# Fitting a nanobody to TusB

Let's begin with an arginine. It sits on a helix of our target, the bacterial sulfurtransferase TusB, and like any arginine it offers a partner both a positively charged tip and a long stem to lean against.

Here is the target: MSDANFETLHIINKTFSNGALYADCCKAVLPGDAILLIESAVYSACTLQATELVELQVPLYALEVDIQARGISERIHSQVQAINDDTFVSLTCQYKKSISWF

And here is our starting nanobody: QVQLQESGGGSVQAGGSLRLSCVASGSTSGIIFMDWYRQAPGKQRELVAGISKNGNTEYGDFVKGRFTISRDNAKNTVYLQMDSLKPEDTAVYYCAAIAEESDEYAELYWGHGTQVTVSS

This is the structural model for those sequences.
Amino acid sequence: MSDANFETLHIINKTFSNGALYADCCKAVLPGDAILLIESAVYSACTLQATELVELQVPLYALEVDIQARGISERIHSQVQAINDDTFVSLTCQYKKSISWF
Amino acid sequence: QVQLQESGGGSVQAGGSLRLSCVASGSTSGIIFMDWYRQAPGKQRELVAGISKNGNTEYGDFVKGRFTISRDNAKNTVYLQMDSLKPEDTAVYYCAAIAEESDEYAELYWGHGTQVTVSS
Repeated sequence: MSDANFETLHIINKTFSNGALYADCCKAVLPGDAILLIESAVYSACTLQATELVELQVPLYALEVDIQARGISERIHSQVQAINDDTFVSLTCQYKKSISWF
Repeated sequence: QVQLQESGGGSVQAGGSLRLSCVASGSTSGIIFMDWYRQAPGKQRELVAGISKNGNTEYGDFVKGRFTISRDNAKNTVYLQMDSLKPEDTAVYYCAAIAEESDEYAELYWGHGTQVTVSS
């Protein structure tokens, strides 16, 4: 059994309209990876937009401060975990590397 | 900018029905969601229903099949059909829209709200 834990943290800051960026990110995700949505990318965590990301079956995070600033807390897909700044820092330390999809 | 105008609110007796409308105007091509929220006095605002530009829908748990959201893309209008209304549905109902202005920016727009009052 391969040990695919805490490999790559994929960080996205673009909205869903950048379909090529999202497609490239989805192709790059491997077992042990996670996705973190920040800034305007938190709109992709909304239930009706998040389906393709959920299907990757990796941990999904969205930055709580960005969610709250945009007023979308009640629209976040149940499989996406809202995280605070301390958890964000912890995730960047926990994963072996990060890739920014900016 | 997107502007939202609600209509269709009013007073009804319990068990009755209302149909809310929300017309979007301005820079509407970037709209990806249109939603209905509600807020009763002393309570937090809550999602009632949402609809994507592709027609996919979502409902708050309290709706339990009583409300139906729909969209007329040609008119940039979203409807909320509310059936089997209960006194606890009394609230101000707000239309909201999420619009992408670029791949770096999106914004949430709100209407002014329309009152729904359900008497026992």

All the structures we discuss are generated by a model, and the effects on binding are predicted from them, with nothing measured. Residues are numbered sequentially along each chain, without an antibody numbering scheme. Every substitution is on the binder, and each variant is compared with the best so far, our working design.

## The binder's CDR loops

We start in CDR2, where S52→R is expected to weaken the complex. A small hydroxyl side chain becomes long and charged, but neither the starting design nor this variant docks reliably, so contacts cannot tell us why.

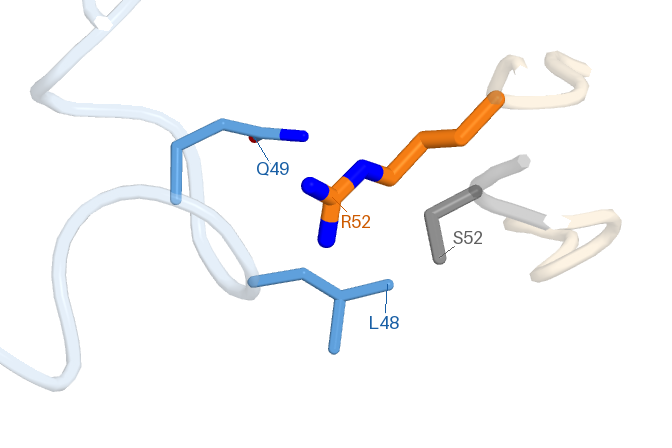
S52→R near target L48 and Q49, with the old side chain in gray, the new one in orange and the target's residues in blue. The close-ups each come from a single predicted structure, whose polar contacts are dashed; the text goes by what most predictions agree on, which may be fewer bonds.

With I98→W in CDR3, predicted affinity decreases relative to the working design. Tryptophan adds considerable bulk, though we have no settled pose in which to judge its fit.

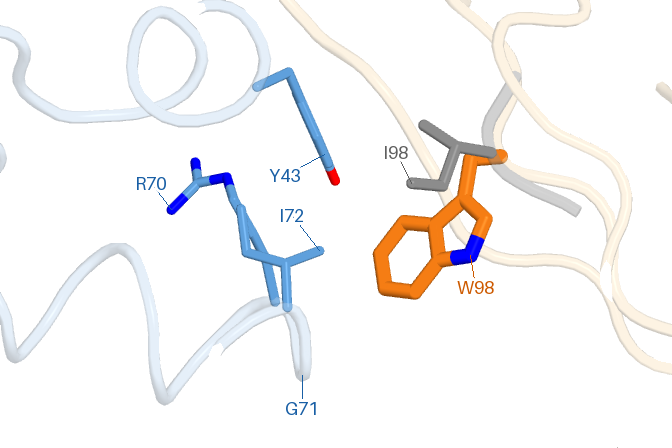
I98→W with target Y43, R70, G71 and I72.

The E104→D variant, also in CDR3, underperforms the working design in modelled binding. It keeps the charge and shortens the reach by one carbon; its placement remains uncertain.

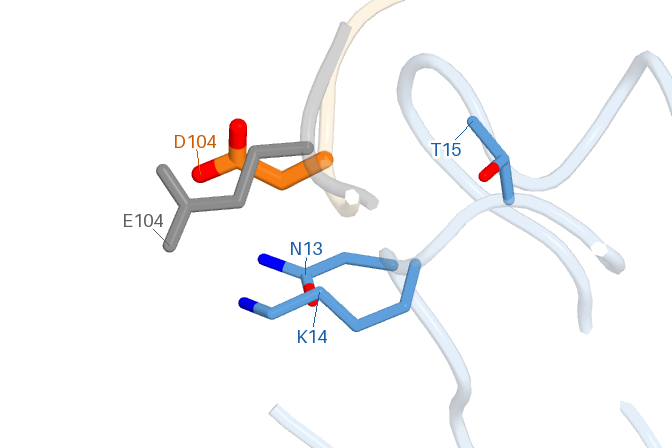
E104→D with target N13, K14 and T15.

With F33→W in CDR1 plus G50→Y and N56→Q in CDR2, the computed interaction is undermined. All three side chains grow, but we cannot separate their effects or trust a pose.

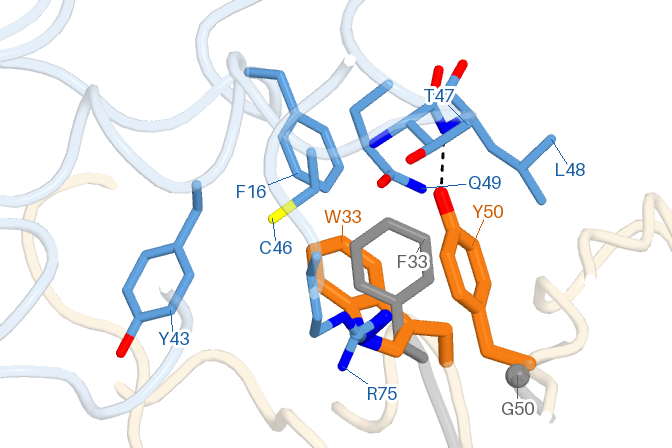
F33→W and G50→Y with target residues including Y43, L48 and R75.

Pairing I98→F with E104→L within CDR3 is predicted to disfavor binding. The loop gains a ring and loses a charge, again without dependable contacts, so we keep the starting sequence.

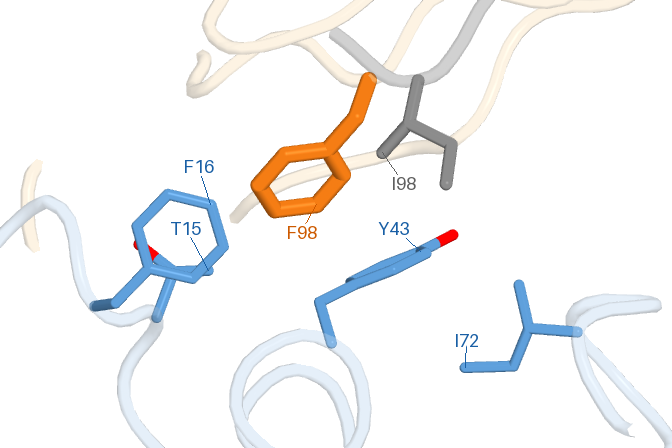
I98→F with target T15, F16, Y43 and I72.

After L108→D, late in CDR3, predicted affinity is higher, and this becomes our working design. The nanobody now has a defined pose. Yet its D108 holds no consistent contact with the target, so the benefit of trading leucine for an acid may be indirect.

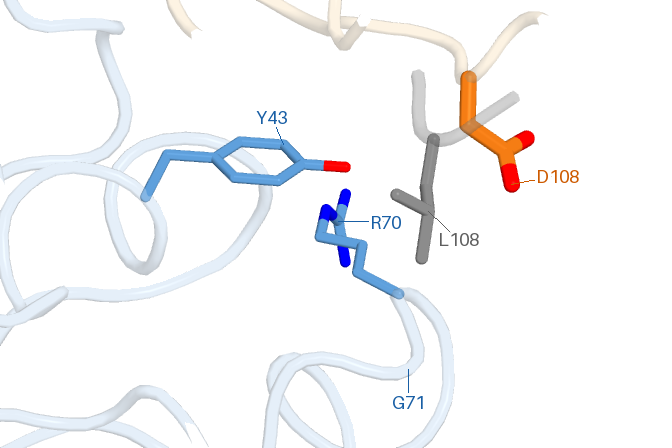
L108→D with target Y43, R70 and G71.

## Around target Y43 and the T15 loop

Together, F33→L and I98→M are expected to weaken the complex greatly. In the working design, binder F33 rests against target C46, L48 and Q49, and binder I98 against target Y43. Both replacements are hydrophobic, yet the pose becomes unreliable, suggesting that greasiness alone is not enough.

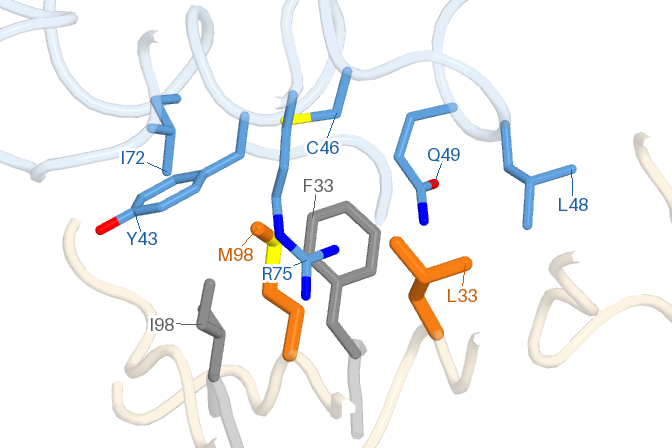
F33→L and I98→M with target residues including Y43, C46, L48 and Q49.

With I98→M alone, predicted affinity decreases. Methionine still meets target Y43, but its neighbors rearrange: binder I32 leaves that ring, binder N56 loses a hydrogen bond to the target's L48 backbone, and binder E100 gives up one to target T15 while gaining one to the target's S17 backbone. New packing by binder F33 and E58 apparently does not compensate.

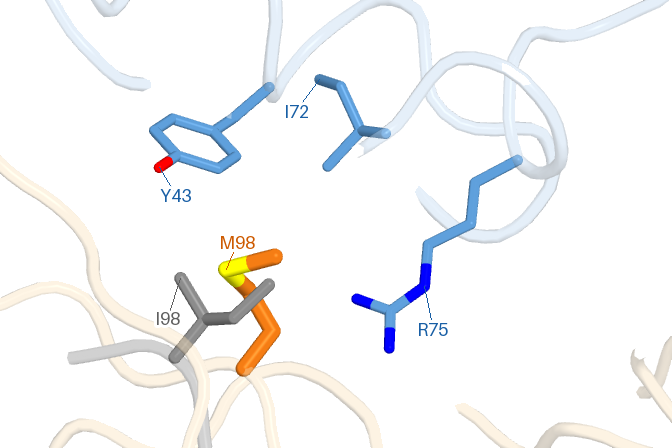
I98→M with target Y43, I72 and R75.

The E100→K variant falls far short of the working design in predicted binding. This CDR3 glutamate hydrogen-bonds to target T15 and S17. Lysine reverses the charge and cannot accept those bonds, which may be why the model no longer settles on a pose.

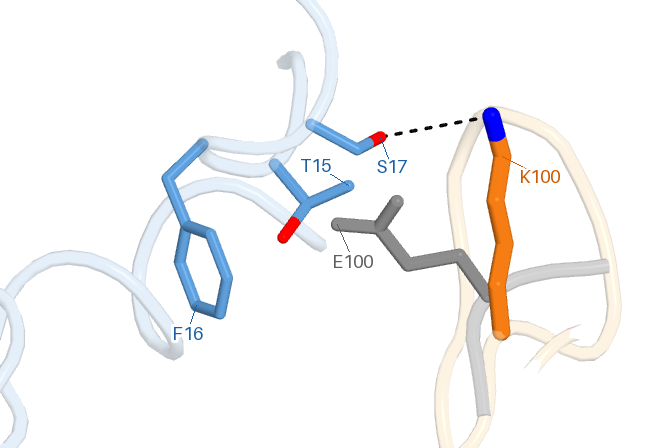
E100→K with target T15, F16 and S17.

Due to I98→L, E100→Q and D103→K, the modelled interaction is severely undermined. In the working design, binder D103 lies against target K14 and hydrogen-bonds to target N18 and the T15 backbone. Putting lysine beside lysine could explain why the docking turns uncertain, but three CDR3 positions change at once.

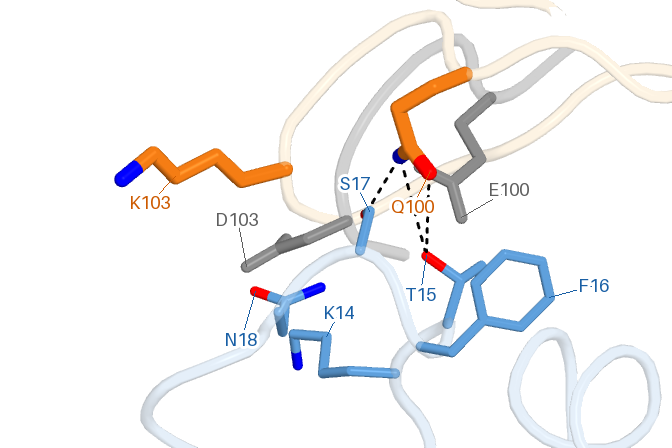
D103→K and E100→Q with the target stretch from K14 to N18.

F33→E in CDR1, with S102→A in CDR3, is predicted to disfavor binding. Binder S102 has no stable contact to lose, whereas position 33 brings a charge to the partly hydrophobic patch around target L48. That makes the glutamate a suspect, though we have no trustworthy pose to check.

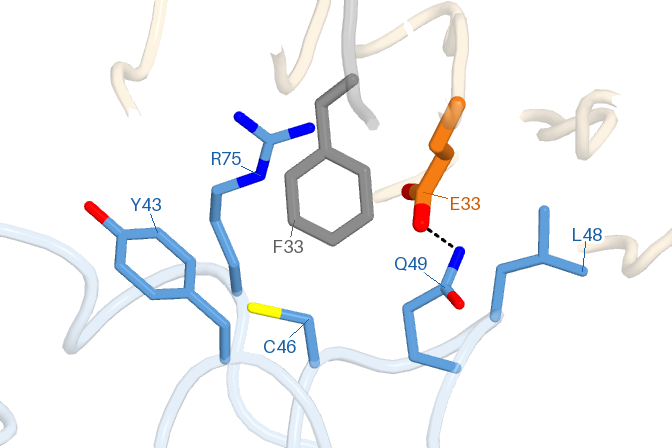
F33→E with target Y43, C46, L48, Q49 and R75.

## The target's R75 and K14

After D35→S, at the end of CDR1, predicted affinity is much lower. The aspartate forms a salt bridge with target R75, our opening arginine. Neutral serine cannot replace it, and the pose loses definition, suggesting that this charge pair anchors the binder.

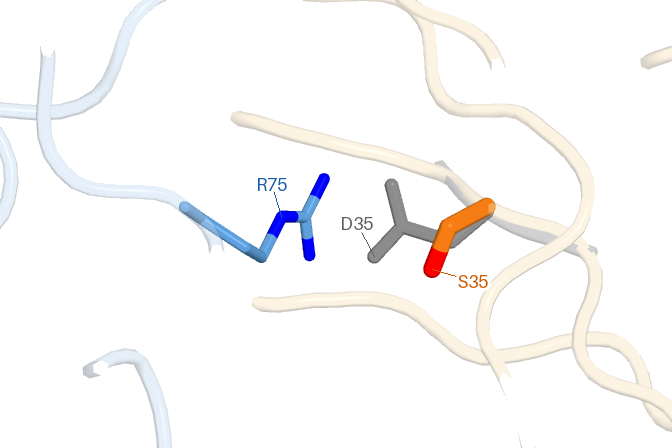
D35→S with target R75, the variant laid onto the earlier design's pose.

In CDR2, E58→I is expected to weaken the complex sharply. The glutamate touches target L48 and makes another salt bridge to target R75. Isoleucine might suit the leucine but offers the arginine no charge, a plausible reason why no clear pose emerges.

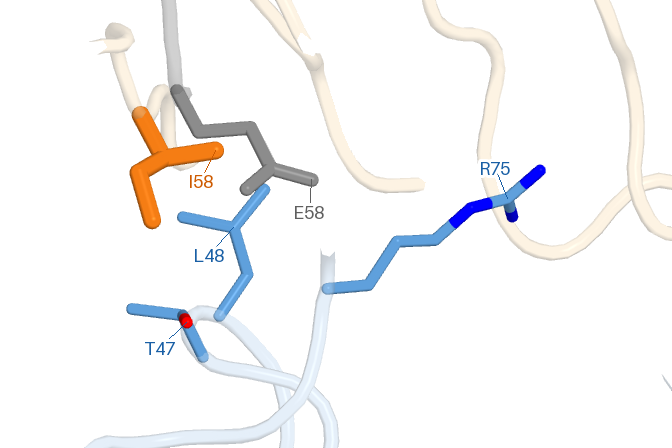
E58→I with target T47, L48 and R75.

Now we combine S52→R and E104→D, and predicted affinity drops steeply. In the working design, binder S52 sits against target L48, while binder E104 pairs with target K14 and bonds through its backbone to target S40. The variant cannot be placed reliably; crowding by arginine or the shorter acid could be responsible.

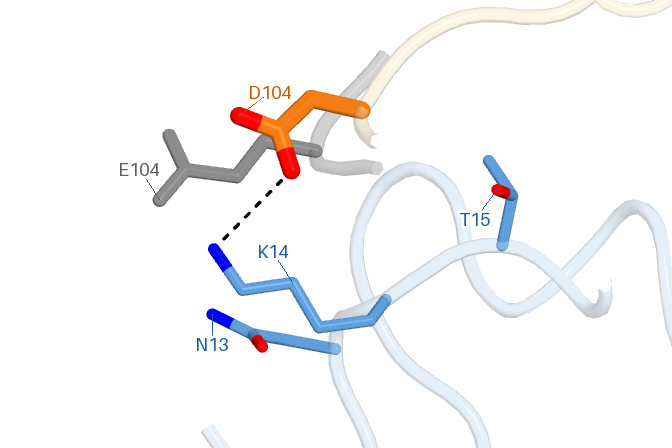
E104→D beside target N13, K14 and T15.

## CDR1 and the target's Q49 helix

The variant carrying I32→N and F33→S far outperforms the working design in predicted binding, and we carry both forward. Binder I32 touches target F16 and Y43; its replacement keeps F16 and hydrogen-bonds to target Q49. Binder S33 bonds to Q49 too and, like the phenylalanine before it, contacts target L48. Small polar groups seem to suit the glutamine's amide, though neither substitution can take sole credit.

The pose also shifts. The binder's framework residues Y37, R45 and L47 now meet target R75, E74 and T47, respectively. Meanwhile, binder S52 and N56 lose their packing and hydrogen bond with target L48, and binder E58 gives up its salt bridge. So that bridge appears dispensable in this new arrangement.

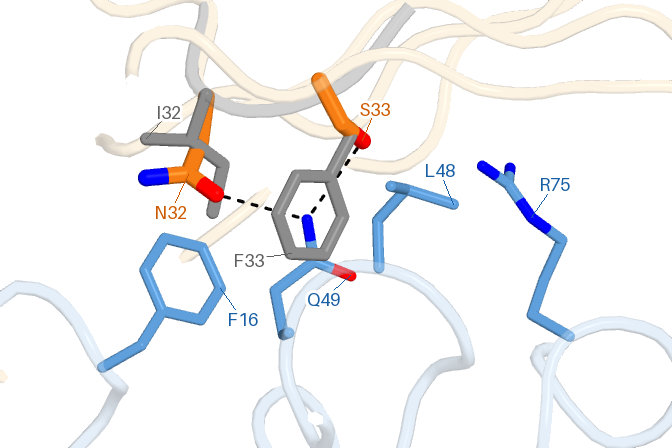
F33→S and I32→N with target F16, L48, Q49 and R75, the old binder laid onto the new pose.

## CDR3 and its neighbors across the site

With E104→D, Y105→D and D108→Y, the computed interaction is strongly undermined. In the shifted pose, binder D108 forms a salt bridge with target R75; tyrosine keeps only the contact with target I72. Binder D104 still touches target K14 but lacks the glutamate's salt bridge. Binder D105 gains a hydrogen bond to target S40, and binder E58 regains its bridge, apparently too little to offset the losses.

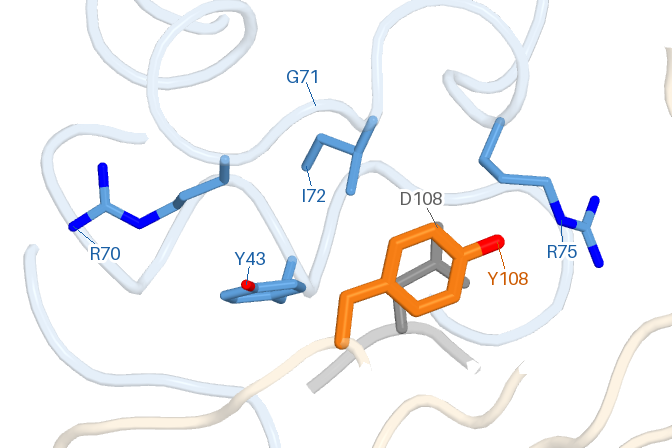
D108→Y with target Y43, R70, G71, I72 and R75.

S33→Q, A96→D and E100→N are together predicted to disfavor binding heavily. They alter the serine bonded to target Q49, an alanine that just grazes target R75, and the glutamate lying along target F16 and S17. Space may be tight at binder positions 33 or 96, but without a dependable pose the cause stays open.

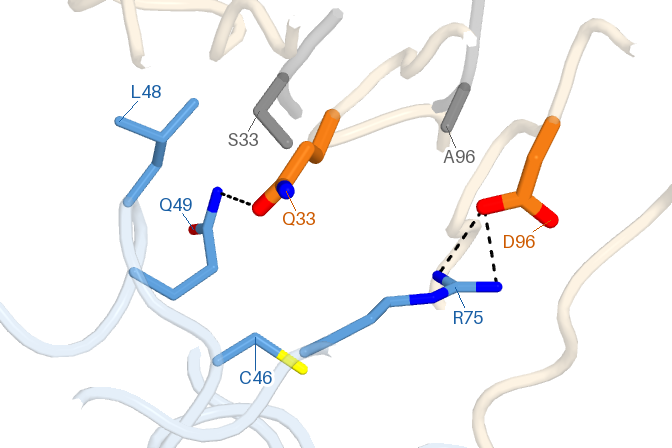
S33→Q and A96→D with target C46, L48, Q49 and R75.

After S102→T, Y105→M and D108→Y, predicted affinity is far lower. Backbone hydrogen bonds from binder position 102 to target T15 and S17 fade to glancing contact, while position 105 stays marginal. Binder Y108 leans on target R75 without a salt bridge, and binder R45, L47 and E58 lose packing. Both variants with this tyrosine fare poorly, which points toward the missing charge without isolating it.

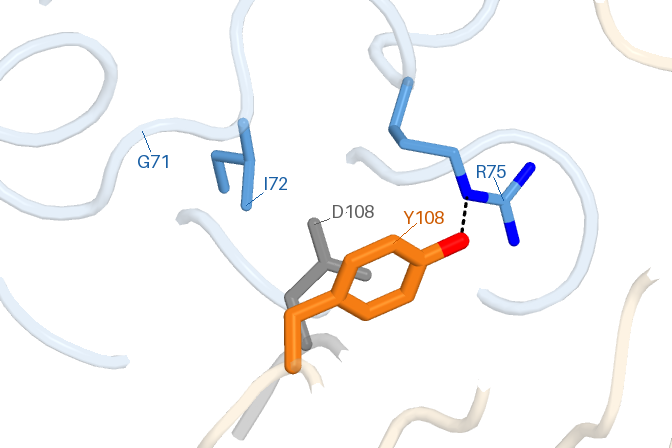
D108→Y with target G71, I72 and R75.

N56→R in CDR2, with I98→L and A106→I in CDR3, is expected to strengthen the complex, and we keep all three. Where asparagine only brushes target L48 and T51, the longer arginine hydrogen-bonds to T51 and forms a salt bridge with target E55. Binder I106 retains alanine's contacts with target F16 and Y43 and adds T15. Binder L98 keeps target C46 and R75 but lets go of F16 and Q49.

Elsewhere, binder E100 gains a hydrogen bond to target S17, while binder Y37 and E104 each lose one. The new charge pair and the packing by binder I106 are plausible contributors, but the gain belongs to the set.

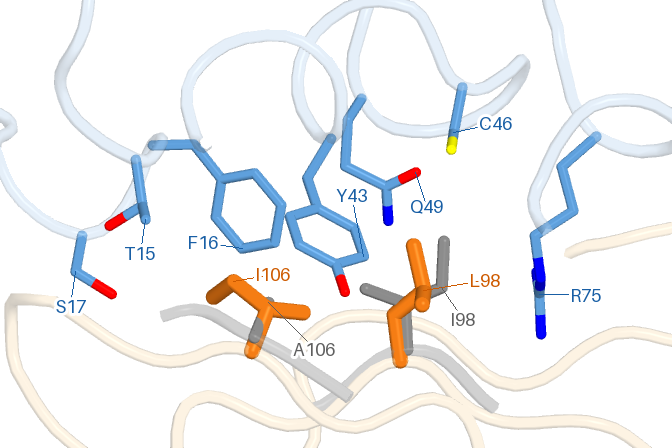
I98→L and A106→I with target residues including T15, F16, Y43, C46 and R75.

## The whole interface

That variant is our best overall, with predicted binding far better than at the start. It carries I32→N, F33→S, N56→R, I98→L, A106→I and L108→D.

Here is its sequence: QVQLQESGGGSVQAGGSLRLSCVASGSTSGINSMDWYRQAPGKQRELVAGISKNGRTEYGDFVKGRFTISRDNAKNTVYLQMDSLKPEDTAVYYCAALAEESDEYIEDYWGHGTQVTVSS

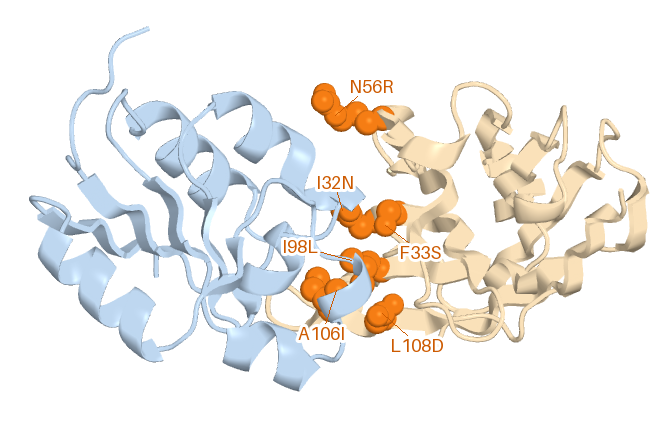
The final complex, with the target in pale blue, the binder in pale orange and the side chains that differ from the start as orange spheres.

So what does TusB want from a binder? The predictions favor surrounding its R75 with acids at binder positions 35 and 108, supported by packing from binder Y37 and L98. They favor a small polar pair at binder 32 and 33 for target Q49, and arginines at binder 45 and 56 facing target E74 and E55. In the favored design, hydrophobic I106 on the binder covers target F16 and Y43, while binder E100 and the D103 backbone hydrogen-bond to the target loop from T15 to N18.

The predictions argue against removing the acid at binder 35, putting lysine at 100, shortening the glutamate at 104, or using methionine or tryptophan at 98. Less directly, they discourage lysine at 103 and tyrosine at 108. Above all, they favor matching the target's charges and hydrogen-bonding groups with side chains of suitable reach.